User: How can a binder cover a largely greasy helical surface while accommodating the charged side chains along it? That is the problem posed by this site on a conserved domain protein from Turicibacter, and my starting point is an 89-residue minibinder.

Target, possibly one domain of the protein: MSVVEIHMELTNKQYALQDHLFELQHEMDLVEKNIEAHEQDPFISEEQVQSLYRHLWSLQADFNESKKELETVKKRLSELVEIVGGIMSSDF

Starting binder: SNPNAMILNEDEVKAFALEASIYVAAFIARKDAAGEVDSLDEFRDENLGKFRSKMLAQPRIDFTEDQVDFIMAYMREQLTEVVRYLQSQ

Computed backbone of the complex, before any changes:
Amino acid sequence: MSVVEIHMELTNKQYALQDHLFELQHEMDLVEKNIEAHEQDPFISEEQVQSLYRHLWSLQADFNESKKELETVKKRLSELVEIVGGIMSSDF
Amino acid sequence: SNPNAMILNEDEVKAFALEASIYVAAFIARKDAAGEVDSLDEFRDENLGKFRSKMLAQPRIDFTEDQVDFIMAYMREQLTEVVRYLQSQ
């Protein structure tokens, strides 16, 4: 496996998580706008508004979990770079 | 062994191998440019051995035998390409 292929595999996971977070943020923004519009409409049922809130909470949970995963990936990669740097700086 | 040492998954082993290749290649190229290398083939082998020893001595990662074998094979392949490039200058 070449240097480029290995680098792409690691960055692909990081980018996939970043893209997923971006998509989730966009979806949350849309649901929030729908909630705002429905709260101003006297003909919309309370059940419909509650359904939108449940959807929003599900998206927020997914967002938070994905953000934690991204932070973990970044931290572990940073530690690997630091360890290699330490090996190379100790009388190499 | 360190009970708090990292255990690497497959992707992390590849990342380690890549990073190590970059650092050792840069070191070899720098020494060659300074006129400090008599044989690039021998210098590659010497530095592979040195990296292996230091990699195994550090306490932060606990490598399996298979992971060590993969890393060393990967690094040798990459450094051989670097040596060929430097010899062609």
């Amino acid at each position: 496996m070449s240097v480029v292929e290995i680098h792409m595999e690691l960055t692909n996971k990081q980018y996939a998580l970043q893209d997923h977070l971006f998509e989730l943020q966009h979806e949350m923004d849309l649901v929030e706008k729908n909630i705002e519009a429905h709260e101003q409409d006297p003909f919309i049922s309370e059940e419909q508004v509650q359904s939108l809130y449940r959807h929003l909470w599900s998206l927020q949970a997914d967002f938070n979990e994905s953000k934690k995963e991204l932070e973990t990936v970044k931290k572990r990669l940073s530690e690997l770079v630091e360890i290699v740097g330490g090996i190379m700086s100790s009388d190499f | 062994s360190n009970p708090n040492a990292m255990i690497l998954n497959e992707d992390e082993v590849k990342a380690f191998a890549l990073e190590a290749s970059i650092y050792v290649a840069a070191f070899i190229a720098r020494k060659d440019a300074a006129g400090e290398v008599d044989s690039l083939d021998e210098f590659r082998d010497e530095n592979l051995g040195k990296f292996r020893s230091k990699m195994l001595a550090q306490p932060r990662i606990d490598f399996t035998e298979d992971q060590v074998d993969f890393i060393m094979a990967y690094m040798r392949e990459q450094l051989t390409e670097v040596v060929r490039y430097l010899q062609s200058q």

Expert: The binder's first helix lies across two helical stretches of the target, one bearing V3, I6 and L10, the other L80, V84 and M88. Its second helix meets the target's I87 and F92, while binder E12 and R60 form salt bridges with target R76 and E82, respectively. All structures and outcomes here are computed predictions, with no experimental confirmation.

User: Does the M55Y variant represent an improvement in binding to the target?

Expert: No, a large predicted regression. Binder M55, in the second helix, only grazes target I87, and with tyrosine there the binder cannot be placed reliably. A rigid ring may not fit where a flexible chain does, but there are no new contacts to confirm that. The starting design remains the current lead.

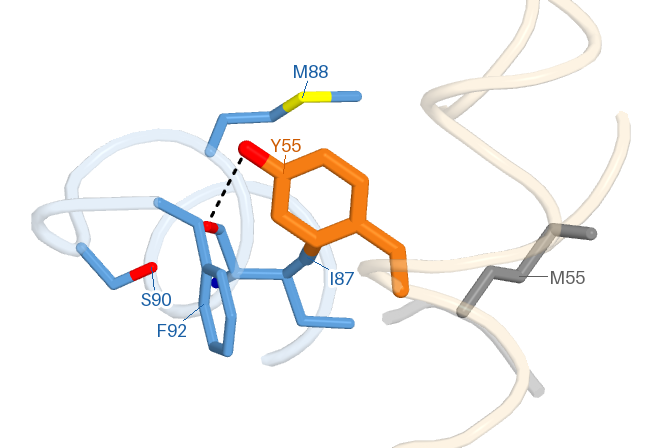
Binder M55Y beside target I87, M88, S90 and F92, with the old side chain gray, the new one orange and the target's residues blue. The close-ups each come from a single predicted structure, whose polar contacts are dashed; the description keeps to bonds found in a majority of the models.

User: Is binding lost with F51W?

Expert: Yes, predicted binding declines. Binder F51, also in the second helix, nestles against target I87, M88 and F92, whereas the tryptophan variant has no dependable modelled position. The double ring is probably too large for that hydrophobic cluster, and F51 stays.

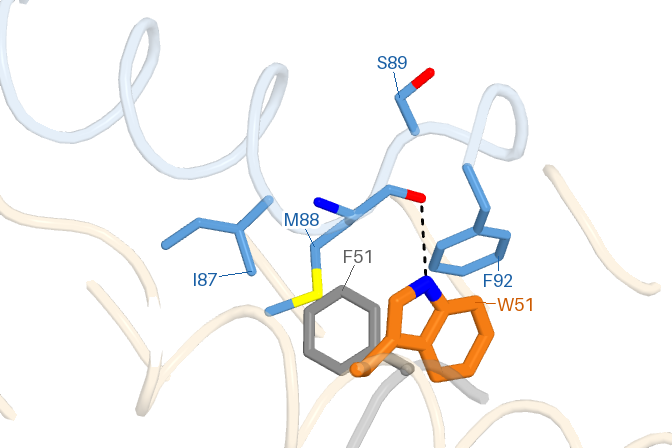
Binder F51W with target I87, M88, S89 and F92.

User: Is Y23Q together with Y74F bad news for binding?

Expert: No, it's good news: predicted binding improves, and this becomes the current lead. In the first helix, binder Q23 keeps the tyrosine's contacts with target V84 and M88 but gives up G85. In the third, binder F74 reaches target S2 and V3 as well as the I6 that tyrosine touches. Binder F27 also picks up target M88. Dropping the hydroxyl at 74 may suit that mostly nonpolar patch, but neither mutation can be credited alone.

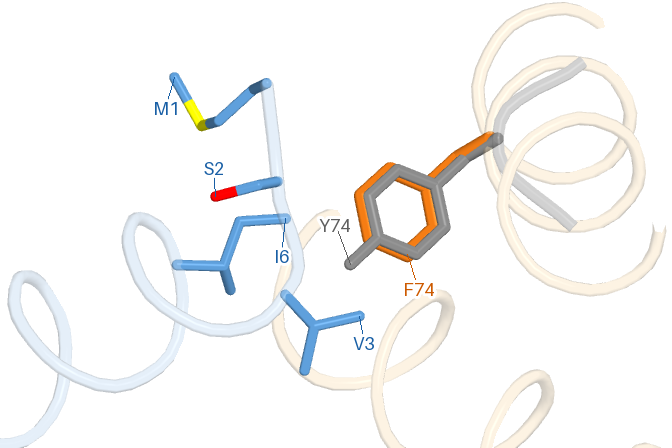
Binder Y74F with target M1, S2, V3 and I6.

User: Is it correct to say that K14Q with A15I outperforms the current lead?

Expert: Incorrect; it underperforms in the prediction, and neither mutation is kept. In the first helix, binder K14 touches target M1 and I6 and forms a salt bridge with E9, while Q14 holds no lasting contact. Binder I15 adds target L77 and L80 to alanine's contact with L10. The lost charge pair may outweigh the extra packing, though isoleucine could also crowd the interface.

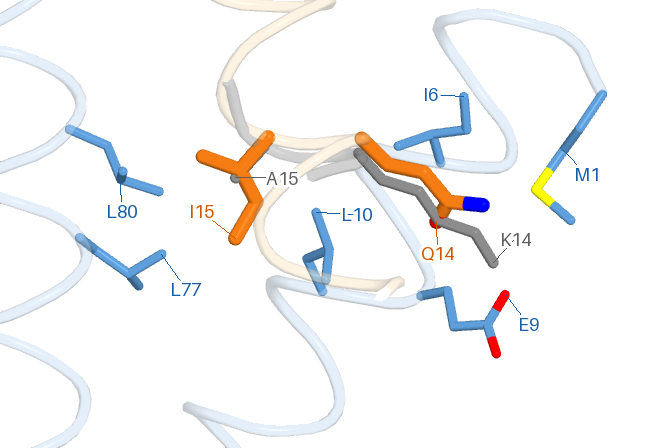
Binder K14Q and A15I with target M1, I6, E9, L10, L77 and L80.

User: Might the L8Q variant be expected to bind more poorly?

Expert: Yes, much poorer binding is expected. Binder L8, in the loop before the first helix, rests on target L80. With glutamine, no trustworthy arrangement of the complex emerges. A polar amide is presumably a poor partner for the target's leucine, and L8 stays.

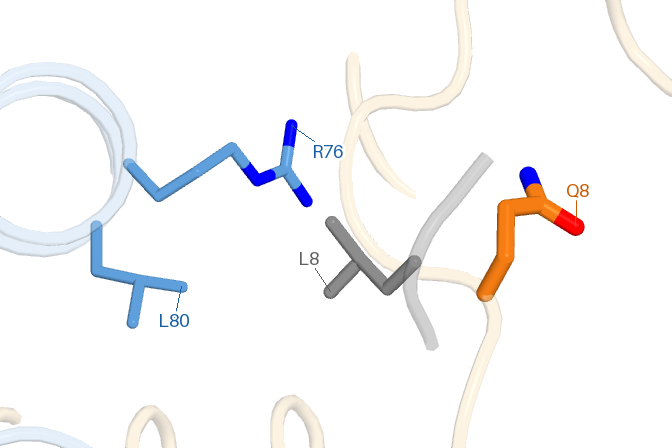
Binder L8Q with target R76 and L80.

User: Does F51Y with K54N represent an improvement?

Expert: No, a predicted regression, so both are dropped. Binder Y51 keeps target I87 and M88 but loses F92. Binder K54, in the same helix, lies against target I87 and F92 and hydrogen-bonds to S90; N54 trades all that for a hydrogen bond to D91. Binder K50 also loses its bond to the target's F92 backbone, and binder Q58 shifts from target I83 to I87. A looser hold on the target's tail is a plausible cause, with either mutation possibly responsible.

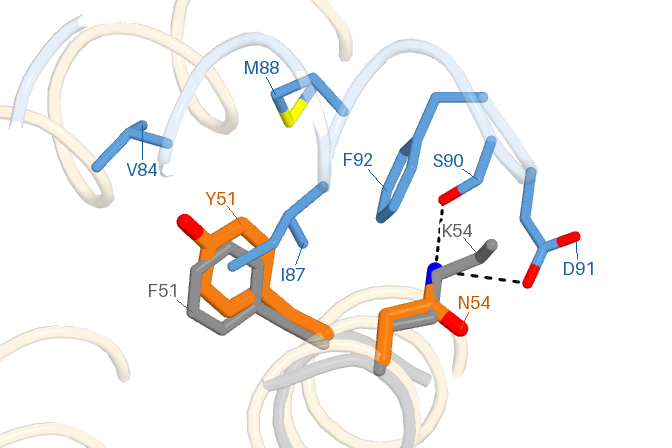
Binder F51Y and K54N with target V84, I87, M88, S90, D91 and F92.

User: Is binding lost with L8F and F16W?

Expert: Yes, predicted binding declines sharply, and the current lead stands. Binder L8 touches target L80 and binder F16, in the first helix, touches target V84, but the variant's placement is too uncertain to read contacts from. Both mutations add bulk, so crowding at either site could explain it.

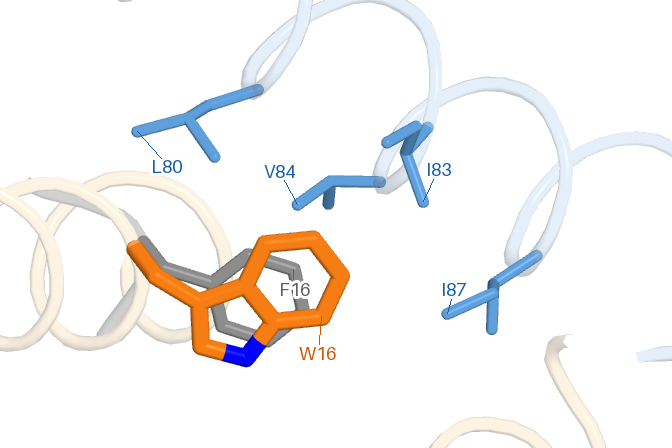
Binder F16W with target L80, I83, V84 and I87.

User: Is I61L bad news for the binder?

Expert: No, the prediction is neither good nor bad, so I61 stays. Either isomer, in the loop after the binder's second helix, leans on target I83. Binder Q58 gains target I87, while binder K54 loses its hydrogen bond to the target's S90 backbone. The position of the branch seems to matter little here.

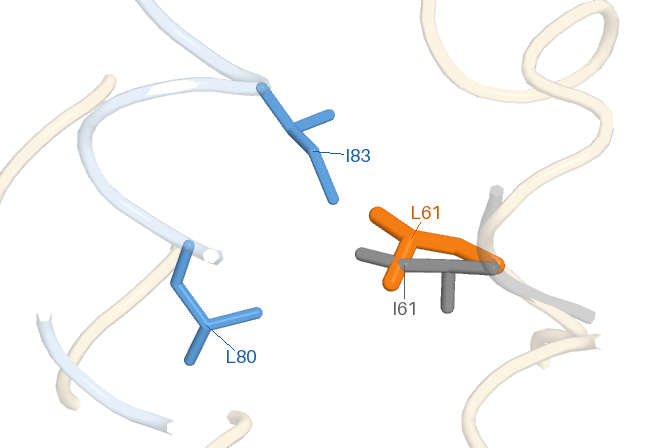
Binder I61L with target L80 and I83.

User: Is it correct to say that Q78N outperforms the current lead?

Expert: Correct; it is predicted to do so by a wide margin and becomes the current lead. Binder residue 78, in the third helix, touches target V3 with either amide, asparagine being one methylene shorter. Elsewhere, binder D11 gains target L10 and binder Q58 gains target I87, while binder K14 and A15 lose target M1 and L10, respectively. The shorter chain may let the helices settle differently, but these contacts do not explain so large a gain.

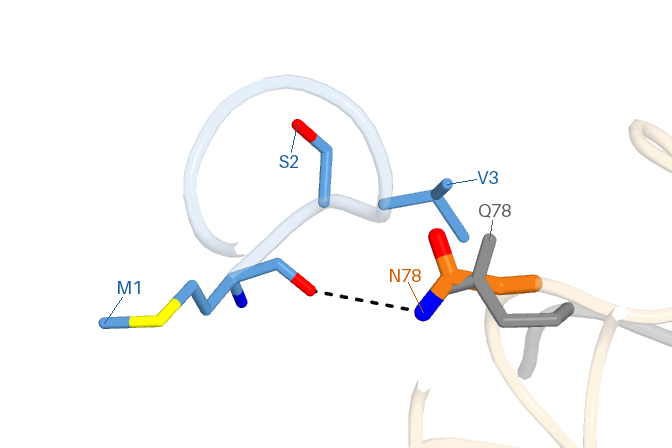
Binder Q78N with target M1, S2 and V3.

User: Might L8E be expected to bind more poorly?

Expert: Yes, far poorer binding is expected, and it is set aside. Binder E8 gives up leucine's contact with target L80. Its neighbours let go too: binder M6 leaves target R76 and L80, and the backbone of binder I7 loses its hydrogen bond to R76. A carboxylate is costly to bury against leucine, which may be why this stretch of loop disengages.

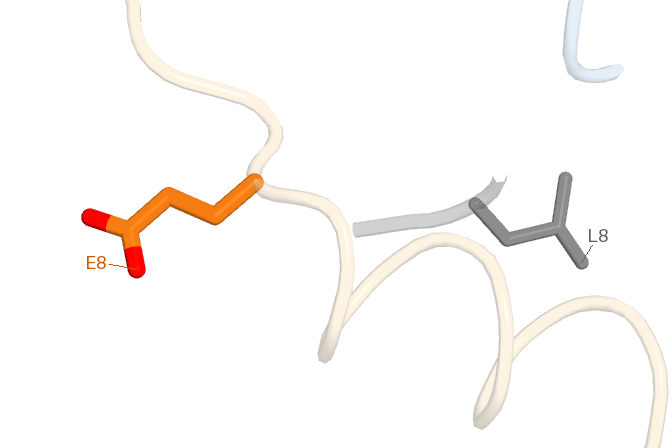
Binder L8E, with the old binder laid onto the new pose and no target residue near enough to draw.

User: Does K14M represent an improvement?

Expert: No, a large predicted regression, so K14 stays. The binder's lysine touches target I6 and pairs with E9; methionine maintains neither. Binder D11 also moves away from target E9, L10 and K13. Methionine is long and flexible but neutral, so this step points to the value of the positive charge, which may also offset repulsion between binder D11 and target E9.

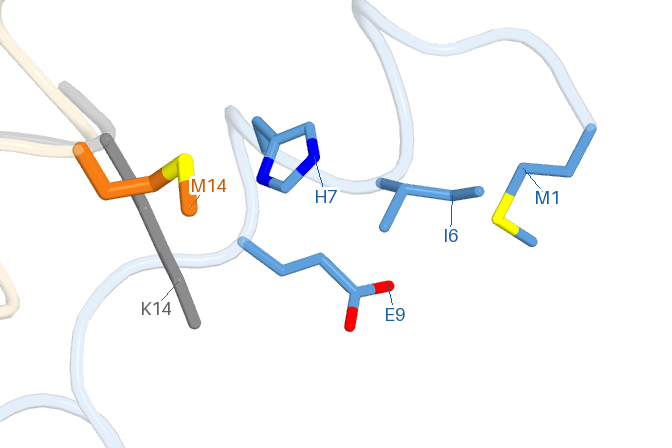
Binder K14M with target M1, I6, H7 and E9.

User: Is binding lost with A20E and I61W?

Expert: Yes, computed binding falls steeply, and neither is kept. Binder A20, in the first helix, just brushes target V84, and binder I61 sits on target I83. The variant yields no convincing complex. A charge beside a hydrophobic surface or a large ring in an aliphatic spot could each be responsible.

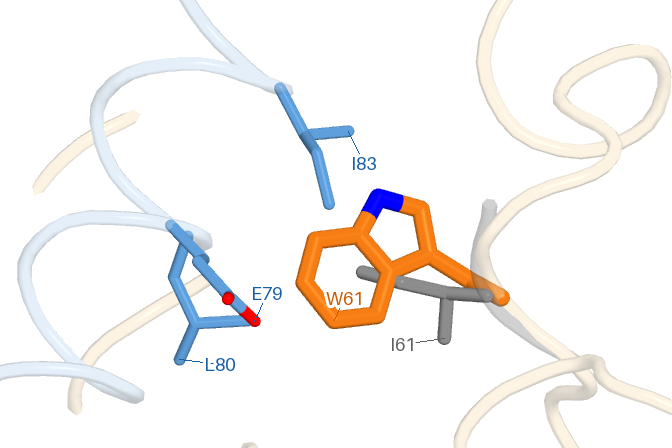
Binder I61W, with the variant laid onto the earlier design's pose, beside target E79, L80 and I83.

User: Would L8Y with F27I be bad news?

Expert: Yes, very bad news for predicted binding, so the current lead is unchanged. Binder Y8 still meets target L80, and binder I27, in the first helix, still meets target M88 and F92. Binder V82 gains target V3, but binder M6 loses target L80 and binder K50 loses its bond to the target's F92 backbone. These shifts hardly account for the size of the drop; the same partners may be touched with a poorer fit.

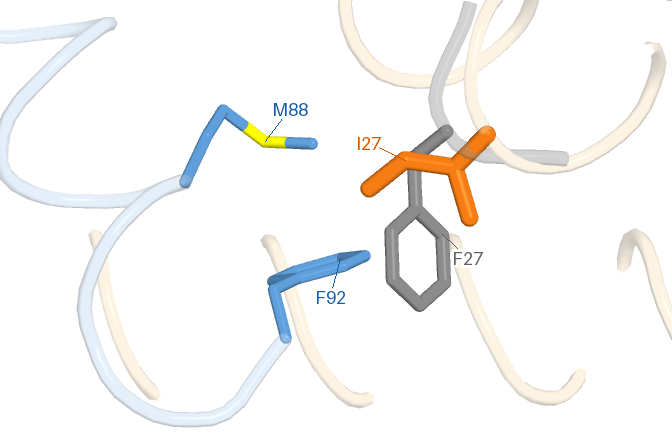
Binder F27I with target M88 and F92.

User: Is it correct to say that K14E with V24K outperforms the current lead?

Expert: Incorrect; it is predicted to underperform badly and is discarded. Binder E14 loses target I6 and puts a negative charge near E9, turning a salt bridge into likely repulsion. Binder D11 again leaves target E9, L10 and K13, while binder A15 regains L10. Further along the first helix, binder K24 touches target M88 as valine does, but brings a charge to a nonpolar contact. Both mutations may contribute.

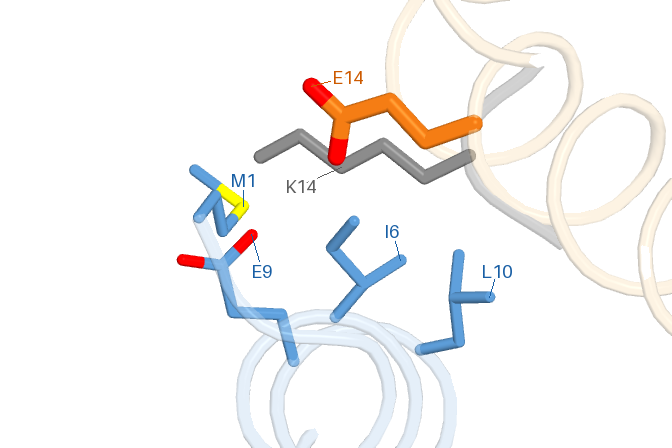
Binder K14E with target M1, I6, E9 and L10.

User: Might F27M be expected to bind more poorly?

Expert: No; predicted binding is similar, and F27 is retained. Binder M27 covers target M88 and F92 as the ring does, although binder K50 loses its hydrogen bonds to the target's backbone at D91 and F92. A flexible hydrophobic chain seems an adequate substitute here, and those bonds appear dispensable in this setting.

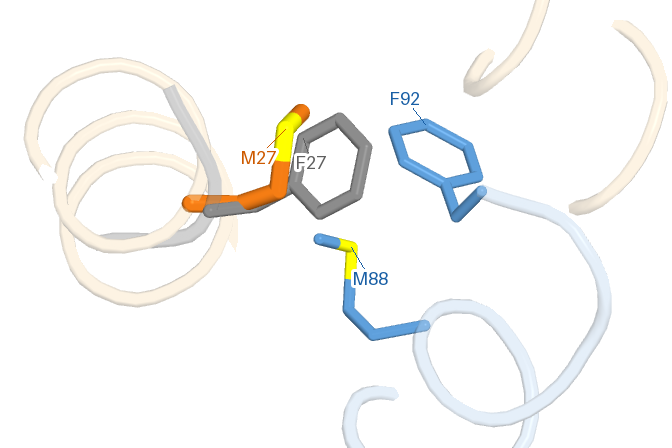
Binder F27M with target M88 and F92.

User: Does S21T with R84A represent an improvement?

Expert: No; modelled binding is neither better nor worse, and the pair is not adopted. Binder S21, in the first helix, has no persistent target contact, and threonine only skims target V3. Binder residue 84, in the third helix, stays off the target as arginine or alanine. Both are probably too peripheral to matter much.

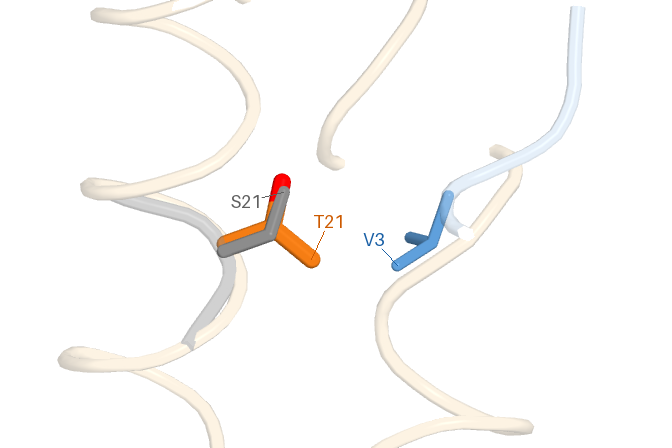
Binder S21T with target V3.

User: Is binding lost with N47A and K54R?

Expert: No, it's preserved in the prediction, though neither is carried forward. In the binder's second helix, A47 retains only a trace of asparagine's contact with target F92. Binder R54 keeps target I87 and F92, exchanges lysine's backbone hydrogen bond at S90 for ones at I87 and D91, and adds a salt bridge with D91. The two mutations may cancel, or the new polar contacts may be worth little in competition with water.

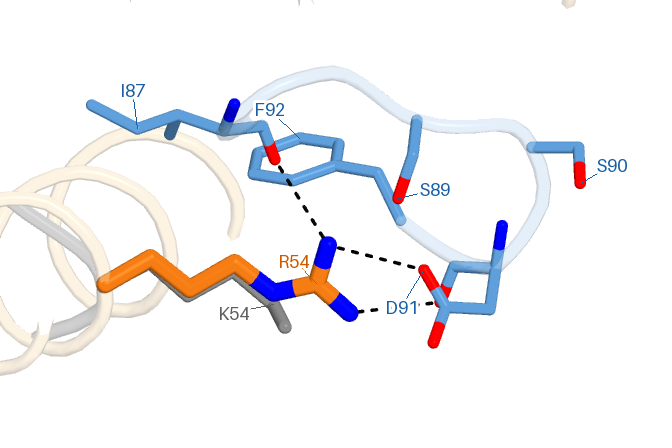
Binder K54R with target I87, S89, S90, D91 and F92.

User: Is I61V bad news for binding?

Expert: No, it is predicted to be neither good nor bad, and I61 stays. The binder's isoleucine rests against target I83, whereas the smaller valine only grazes L80 and I83. As with leucine, the result suggests that the exact aliphatic shape is not critical.

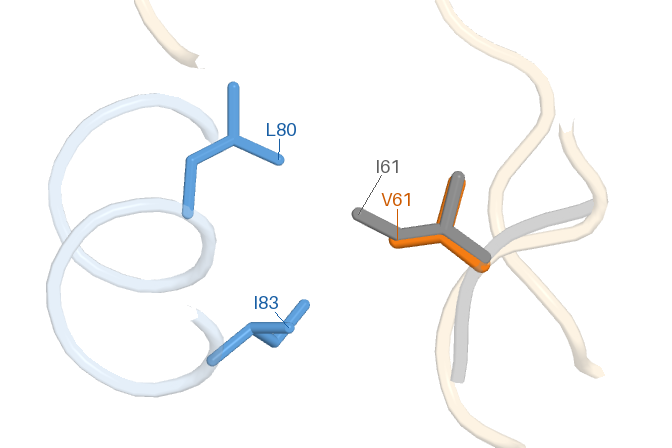
Binder I61V with target L80 and I83.

User: Is it correct to say that Q23M outperforms the current lead?

Expert: Incorrect; predicted performance is on par, so Q23 stays. Both binder side chains lie against target V84 and M88. They have similar reach, which suggests that shape matters more here than the polarity of the tip.

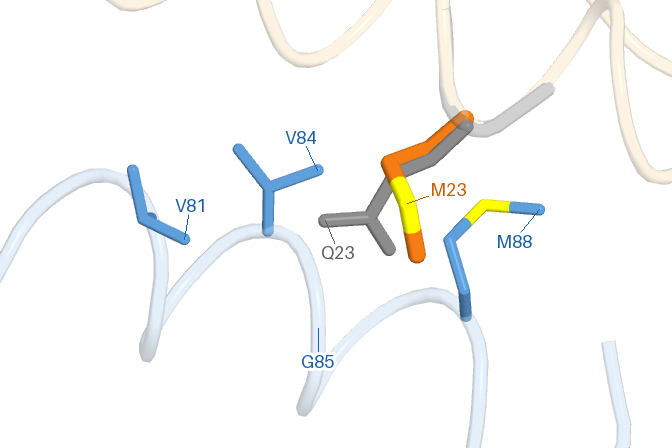
Binder Q23M with target V81, V84, G85 and M88.

User: Which design ranks best overall?

Expert: The one carrying Y23Q, Y74F and Q78N. It is predicted to bind far better than the start, and its interface is modelled with confidence.

Its sequence: SNPNAMILNEDEVKAFALEASIQVAAFIARKDAAGEVDSLDEFRDENLGKFRSKMLAQPRIDFTEDQVDFIMAFMRENLTEVVRYLQSQ

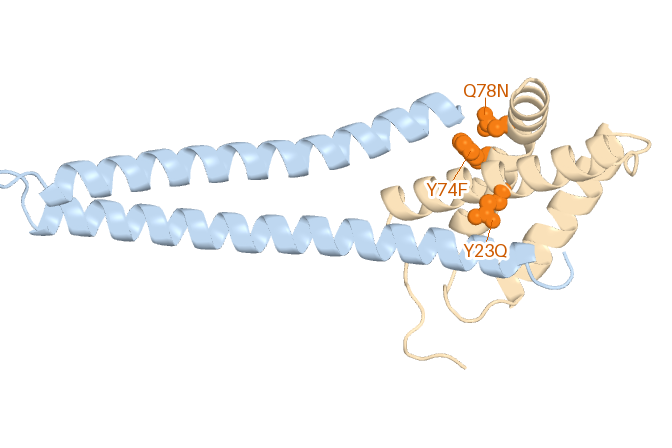
The whole final complex, with the target pale blue, the binder pale orange and the side chains changed by Y23Q, Y74F and Q78N as orange spheres.

User: What does this target want from a binder?

Expert: The predictions favor closely fitted hydrophobic contacts with a matching charge at the edge. The clearest preferences are binder L8 against target L80, binder F51 among target I87, M88 and F92, and a positive binder K14 beside target E9. Near target V3, they favor asparagine over glutamine at binder 78, while binder F74 and Q23 are supported as a pair. Binder E12 and R60 supply salt bridges and L18 supplies packing, but these are never varied.

There is latitude at binder 23 for glutamine or methionine, at 27 for phenylalanine or methionine, and at 61 for isoleucine, leucine or valine. Arginine at 54 is tolerated alongside alanine at 47.

The predictions argue against a polar or charged residue at binder 8, losing the positive charge at 14, tryptophan at 51 and tyrosine at 55. Aromatic rings at 8 or 61, tryptophan at 16 and charges at 20 or 24 are also suspect, though each appears only together with another mutation.